# Minibinder mutations against a cyanobacterial sporulation/spore germination protein

The target was the sporulation/spore germination protein from Cyanobacteriota.

Target sequence (possibly a single domain): MIRGFVLFNLVWFIVSGCRSPEPPSVAVSPSPAVATSKASPKPGGRTITVNIFQLDSQCNKFITSKETIAANQPVTQAIAKTLEKANSESLGVAGYRVKVASRVATVDFRPIPNARRSLLSLANCEQLSLFGSVRRSLTQNPALKIKSVRFTDRGQLIKPR

Starting minibinder: DRLEEARRYLAVLREFKAEGDGDPESIGLSVTYRRLKELFEELPREEVPDDEELQEFVRRLAARA

In silico complex, binder last:
């Protein structure tokens, strides 16, 4: 291993090239004490609030929680929040892809490689929690403009039930 | 086992890349990108994805914020 450690002297002409007076407003530091840099707004800019559906622990009814998601990827973000609450990793889902066409969301699940069960072999409660939560979180939020949801497993259509 | 978990996610990422563009706005993982980076630190060096390419792909996925 070479730790051929090269100290790059960045040739910053620290002295002469300075246009110091330029950033005067900085001195205004209106809230220097707060400039502990903790107050930075979360990135992403615009957000929206949606209702994320989750099956209760007794598998009896869906409950909702209000979640703030980025407005630039609202369908994908709504799915992400929904799967987090459903603990989708424990159900054998590693990832997903969503495509929307004509207000139909096709949600393509990617199981964990070498998973021993298909998603359709999950217990009824698990299937309801996984598929029912996603369907409701997408169709019950008008801002997402989703009329219906199709599910696929690595491209193959799934019919939960 | 964290190492096996890291390999599973790497396999899924490779699958998404192999499908072509793999529009990051349409793809998600069941874990956060911070968690994903932590998992990839468990991999043997020969299995570690190209750091720049992986970081860019994961960053594009994370830009859903």
């Amino acid at each position: 291993m070479i730790r051929g450690f090269v100290l790059f002297n960045l040739v910053w002409f620290i002295v002469s090239g300075c246009r110091s007076p330029e950033p005067p407003s900085v001195a205004v530091s209106p809230s220097p004490a707060v400039a502990t840099s903790k107050a930075s707004p979360k990135p992403g800019g615009r957000t929206i609030t949606v209702n994320i559906f989750q099956l209760d622990s007794q598998c009896n009814k869906f409950i909702t929680s209000k979640e703030t998601i980025a407005a630039n990827q609202p369908v994908t973000q709504a799915i992400a929040k929904t799967l987090e609450k459903a603990n989708s990793e424990s159900l054998g889902v590693a990832g997903y892809r969503v495509k929307v066409a004509s207000r139909v969301a096709t949600v393509d699940f990617r199981p964990i490689p070498n998973a021993r069960r298909s998603l359709l072999s999950l217990a009824n409660c698990e299937q309801l929690s996984l598929f029912g939560s996603v369907r409701r979180s997408l169709t019950q939020n008008p801002a997402l403009k989703i009329k219906s949801v199709r599910f696929t497993d690595r491209g193959q259509l799934i019919k939960p039930r | 086992d964290r190492l096996e978990e890291a390999r599973r996610y790497l396999a899924v990422l490779r699958e998404f890349k192999a499908e072509g563009d793999g529009d990051p706005e349409s793809i998600g993982l069941s874990v956060t990108y911070r968690r994903l980076k932590e998992l990839f630190e468990e991999l043997p060096r020969e299995e570690v994805p190209d750091d720049e390419e992986l970081q860019e792909f994961v960053r594009r996925l994370a830009a859903r914020a």

All structures were predicted, and binding changes were judged by a computed score rather than by experiment.

## First helix: positions 19 and 16

The mutation E19D weakened predicted binding relative to the starting design, which served as the first template. Binder Glu19 had formed salt bridges with target Arg97 and Arg110, whereas the variant could not be placed reliably on the target. Aspartate keeps the charge but is one methylene shorter, so it may have reached the arginines less well.

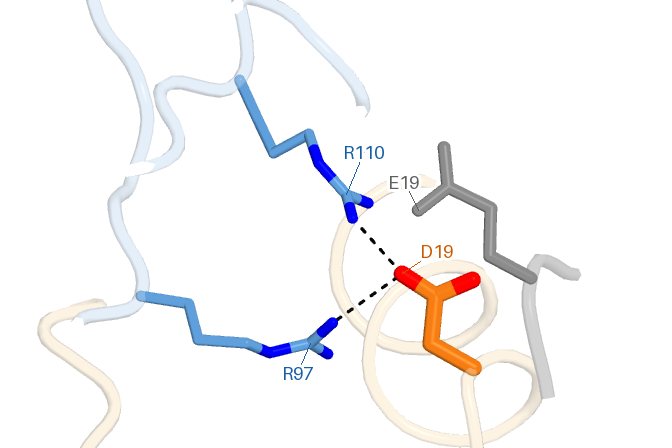
E19D beside target Arg97 and Arg110, with the old side chain in gray, the new one in orange and target residues in blue. These views use one predicted model apiece and draw its polar contacts as dashes; a bond that most other predictions lack is treated as absent in the text.

With F16D, computed binding went down sharply. Binder Phe16 had rested against target Tyr96, Arg97 and Arg110, and without it the binding mode became uncertain. An acid might seem a natural partner for two arginines, but this site probably depended on the broad, flat surface of the ring.

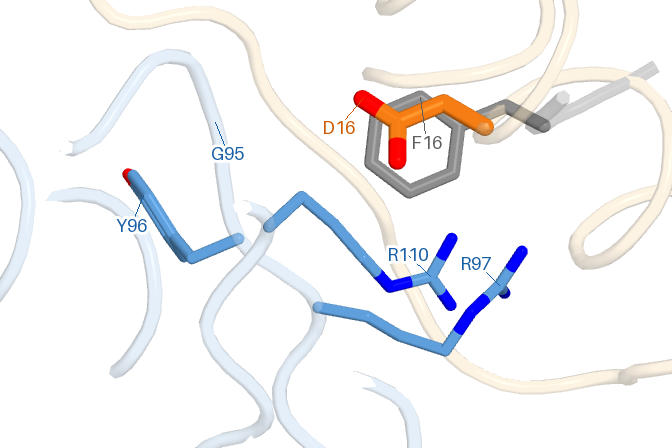
F16D laid onto the template's pose, with target Gly95, Tyr96, Arg97 and Arg110.

## The loop after the strand

S30L was predicted to destabilize the complex. Binder Ser30 had sat against target Ala94, hydrogen bonding to the backbone of Val93 and Ala94 and adding a main-chain bond to Ala94. The variant had no dependable placement, plausibly because leucine lacks the hydroxyl and needs more room.

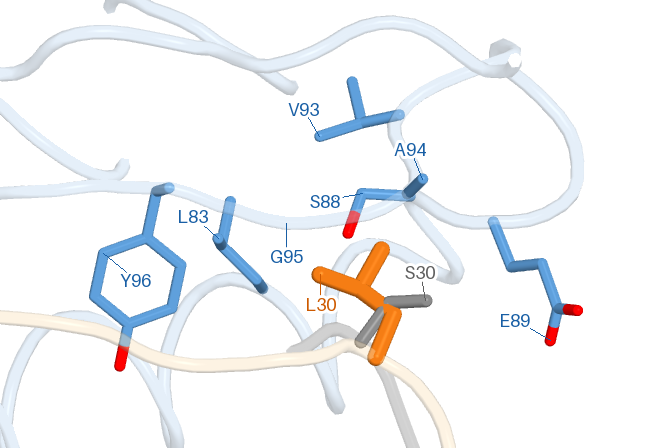
S30L among target Leu83, Ser88, Glu89 and Val93 through Tyr96.

Next door, V31S was inferior by the score. Binder Val31 had only grazed target Glu89, yet the variant's position on the target was unresolved. So slight a contact did not explain the loss, although valine may have helped to shape the loop.

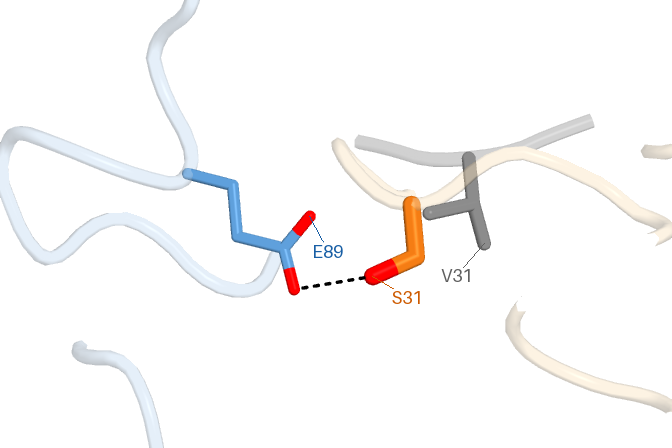
V31S beside target Glu89.

S30Y made predicted binding much weaker. No trustworthy arrangement replaced the one in which binder Ser30 bonded to target Val93 and Ala94. Tyrosine has a hydroxyl, but carries it at the far end of a large ring. Together with leucine, it suggested that little space was available beside the target backbone.

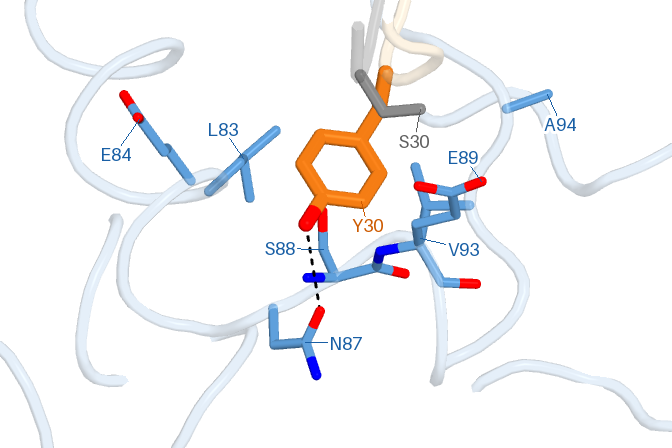
S30Y with nearby target residues, including Ser88, Glu89, Val93 and Ala94.

## The strand and the loop before it

I27V left computed binding about level and was not kept. In the binder's strand, valine lay against target Arg97 as isoleucine had, although the pose moved. Both are β-branched and suit strands, so the extra carbon appeared dispensable.

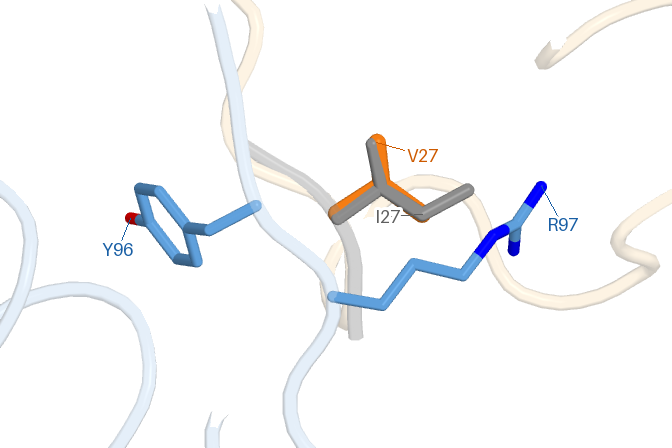
I27V beside target Tyr96 and Arg97.

Computed binding went down with E25L. Binder Glu25 had leaned on target Gln73 and hydrogen bonded through its backbone to Thr76. The variant's contacts were too uncertain to read, but a branched hydrophobic side chain may have been a poor neighbor for the polar glutamine.

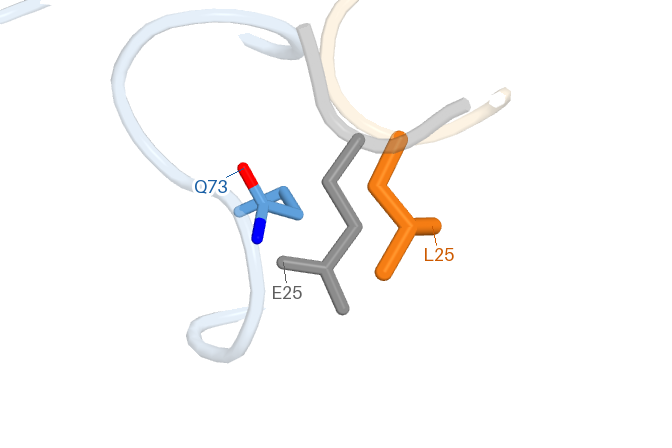
E25L beside target Gln73.

E25S strengthened predicted binding, and this variant became the template. Binder Ser25 kept both the contact with target Gln73 and the backbone bond to Thr76 while the binder repositioned. The unchanged contacts did not explain the gain, though a small polar residue may have let the loop settle more comfortably.

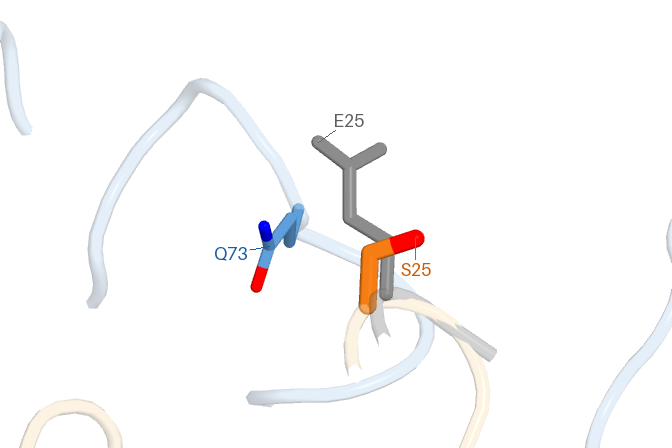
E25S beside target Gln73.

## Position 19 and the neighboring loop

E19R was inferior to the new template by the score. The salt bridges from binder Glu19 to target Arg97 and Arg110 gave way to a positive charge near Arg110. Lost attraction and added repulsion probably both contributed.

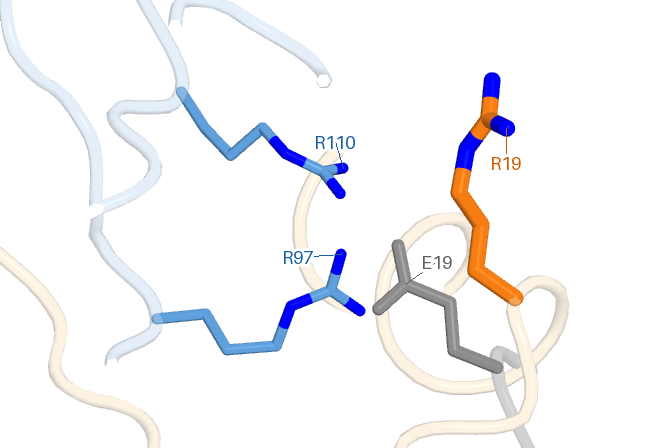
E19R with target Arg97 and Arg110.

P24I was predicted to stabilize the complex and joined E25S in the template. Neither proline nor isoleucine at this binder loop position touched the target consistently, so direct contacts offered no explanation. Removing proline's backbone constraint may have helped the loop lead into the strand.

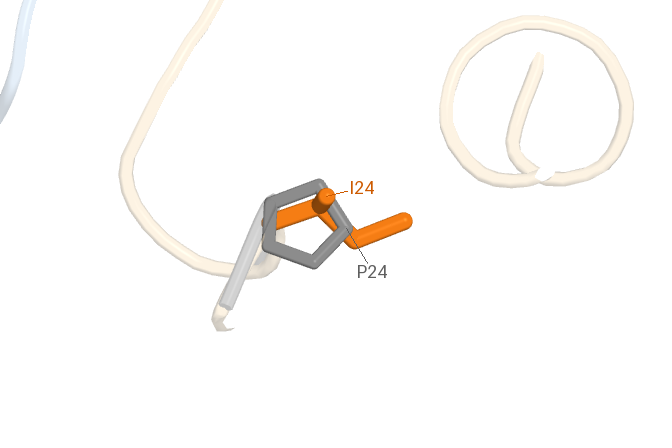
P24I in the binder loop, with no target residue near enough to be drawn.

With E19A, predicted binding was far weaker. Binder Ala19 lost both salt bridges and only brushed target Arg97. The pose changed, with binder Asp21 gaining a salt bridge to that arginine and binder Ser26 losing a hydrogen bond to it. Since alanine fared worse than arginine, side-chain length probably mattered here as well as charge.

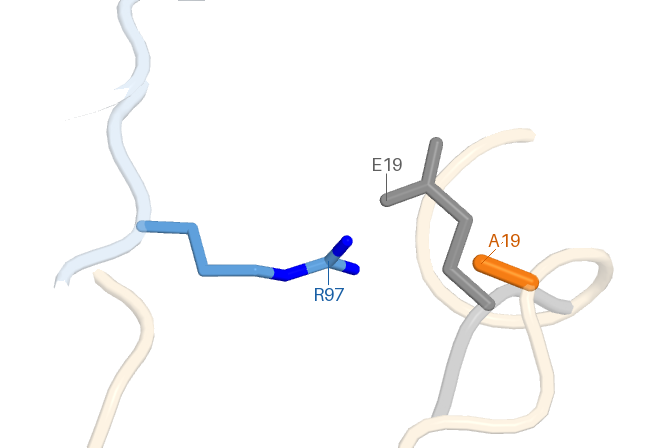
E19A near target Arg97, with the template binder laid onto the variant's pose.

## Around target Glu89, Ala94 and Pro113

R35V made little difference to the score, and the template kept Arg35. The mutation removed a salt bridge from this binder loop residue to target Glu89, and valine found no lasting partner. The hydrogen bond from binder Tyr9 to the same glutamate also disappeared, suggesting that neither link was essential.

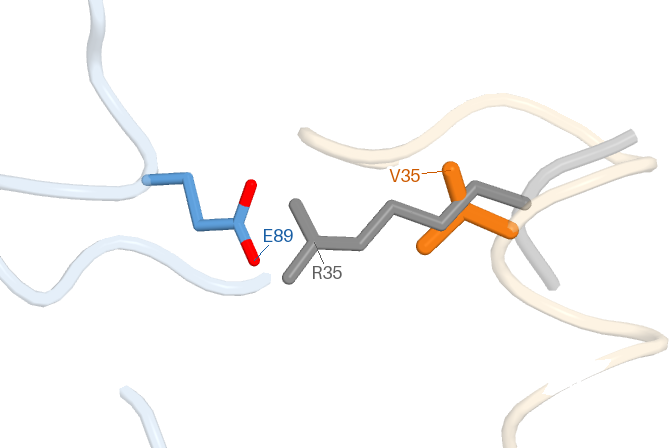
R35V beside target Glu89.

V12S was predicted to destabilize the complex severely. Val12, in the binder's first helix, had nestled against target Pro113, and the serine variant could not be positioned with any certainty. A small polar group was probably a poor substitute for nonpolar contact with the proline ring.

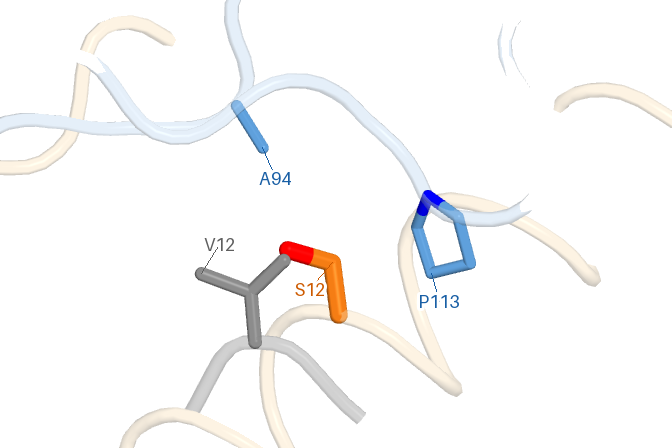
V12S with target Ala94 and Pro113.

Y9I lowered computed binding. Binder Ile9 still touched target Ala94 but lacked tyrosine's hydrogen bond to target Glu89. That bond had vanished without cost in R35V, so its loss was an unconvincing explanation. Isoleucine's β-branched shape may instead have fitted this helical position poorly.

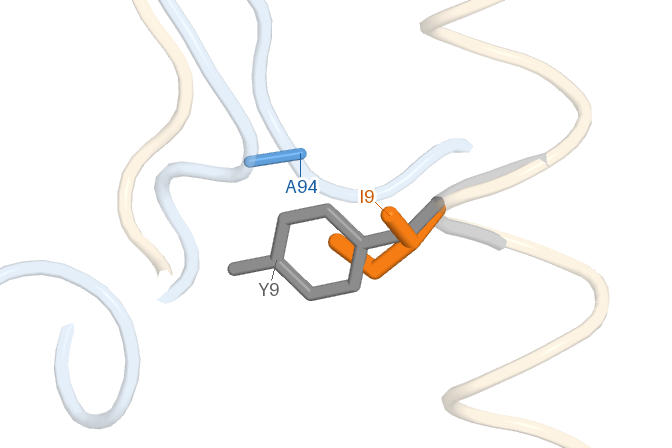
Y9I near target Ala94, with the template binder laid onto the variant's pose.

## Facing the target's arginines

E19P was far inferior by the score. The template's salt bridges to target Arg97 and Arg110 required the glutamate, and no reliable complex emerged for the variant. Besides being short and uncharged, proline lacks a backbone amide hydrogen and may have distorted the binder's helix.

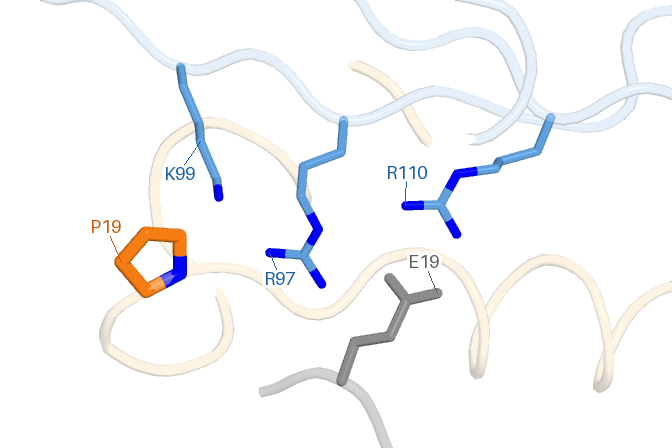
E19P laid onto the template's pose, with target Arg97, Lys99 and Arg110.

Predicted binding was essentially unchanged by E15D, which was not carried forward. Binder Glu15 had formed a salt bridge with target Arg154, while the shorter aspartate made no persistent contact. This charge pair apparently contributed little.

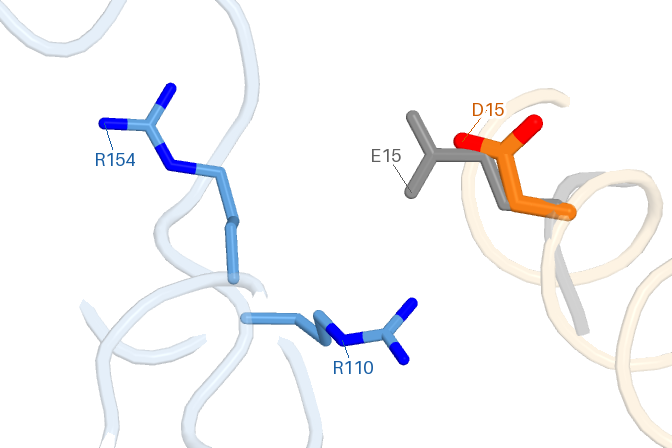
E15D with target Arg110 and Arg154.

I27W sent computed binding steeply down. Binder Trp27 still lay against target Arg97, but the binder sat differently. Given that valine had been tolerated, the bulky indole may have disturbed the neighboring backbone pairing between binder and target.

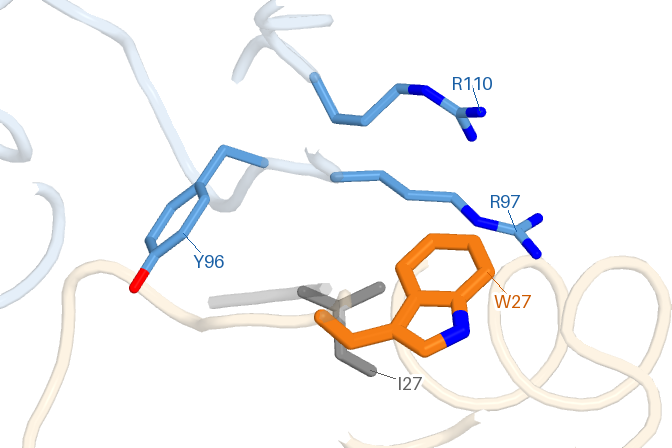
I27W with target Tyr96, Arg97 and Arg110, the template binder laid onto the variant's pose.

## First helix: position 9

Y9R was superior by the score and entered the template. Binder Arg9 had no regular target partner, giving up tyrosine's contacts with target Glu89 and Ala94. Elsewhere, the backbone of binder Asp23 gained a hydrogen bond to target Arg97, binder Ser30 gained one to the backbone of target Ala94, and binder Glu5 no longer sat near the like-charged target Glu89.

Against this, binder Arg8 lost contact with target Ile112, and binder Glu19 lost its bridge to target Arg97 and approached the acidic target Asp108. The benefit was therefore probably indirect, and no single contact accounted for it.

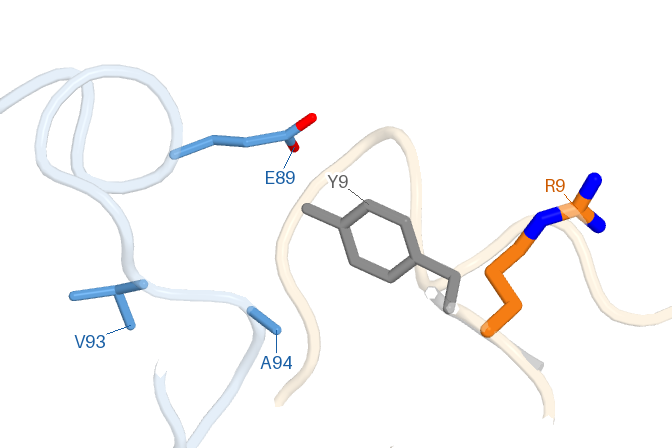
Y9R with target Glu89, Val93 and Ala94.

## The whole interface

The best design was Y9R+P24I+E25S. Its predicted binding was far stronger than that of the starting design, and its interface was modelled with confidence.

Final sequence: DRLEEARRRLAVLREFKAEGDGDISSIGLSVTYRRLKELFEELPREEVPDDEELQEFVRRLAARA

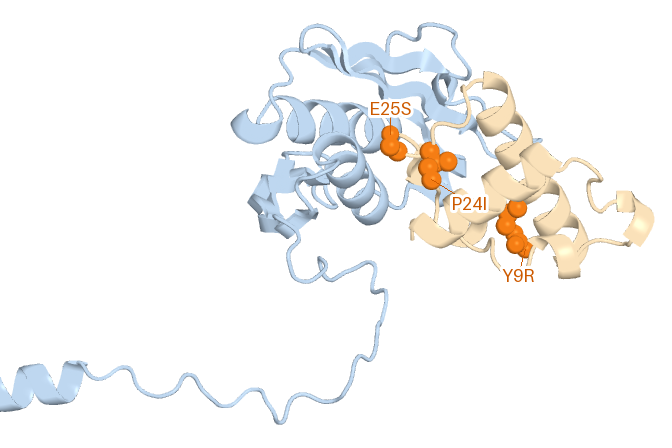
The whole complex, with the target in pale blue, the binder in pale orange and the Y9R+P24I+E25S side chains as orange spheres.

The predictions favored a binder that paired backbone to backbone with the target's strand: binder Ser26, Gly28 and Ser30 bonded to target Val98, Tyr96 and Ala94, respectively. Along this stretch of the binder, they preferred a small hydroxyl side chain at 30, a compact β-branched one at 27, serine at 25 and isoleucine over proline at 24. In the final model, binder Val31 and Thr32 also hydrogen bonded to target Glu89, and binder Tyr33 lay against target Ala94, Ile112 and Pro113, though positions 32 and 33 were never varied.

On the binder's first helix, the predictions favored nonpolar Val12 against target Pro113, aromatic Phe16 against target Tyr96, Arg97 and Arg110, and a long acidic Glu19 reaching target Arg110. Arginine was preferred at position 9, while the salt bridges from positions 15 and 35 appeared optional. The changes to avoid were bulk at 27 or 30, serine at 12 or 31, aspartate at 16, isoleucine at 9, leucine at 25, and a shorter side chain, a positive charge or proline at 19.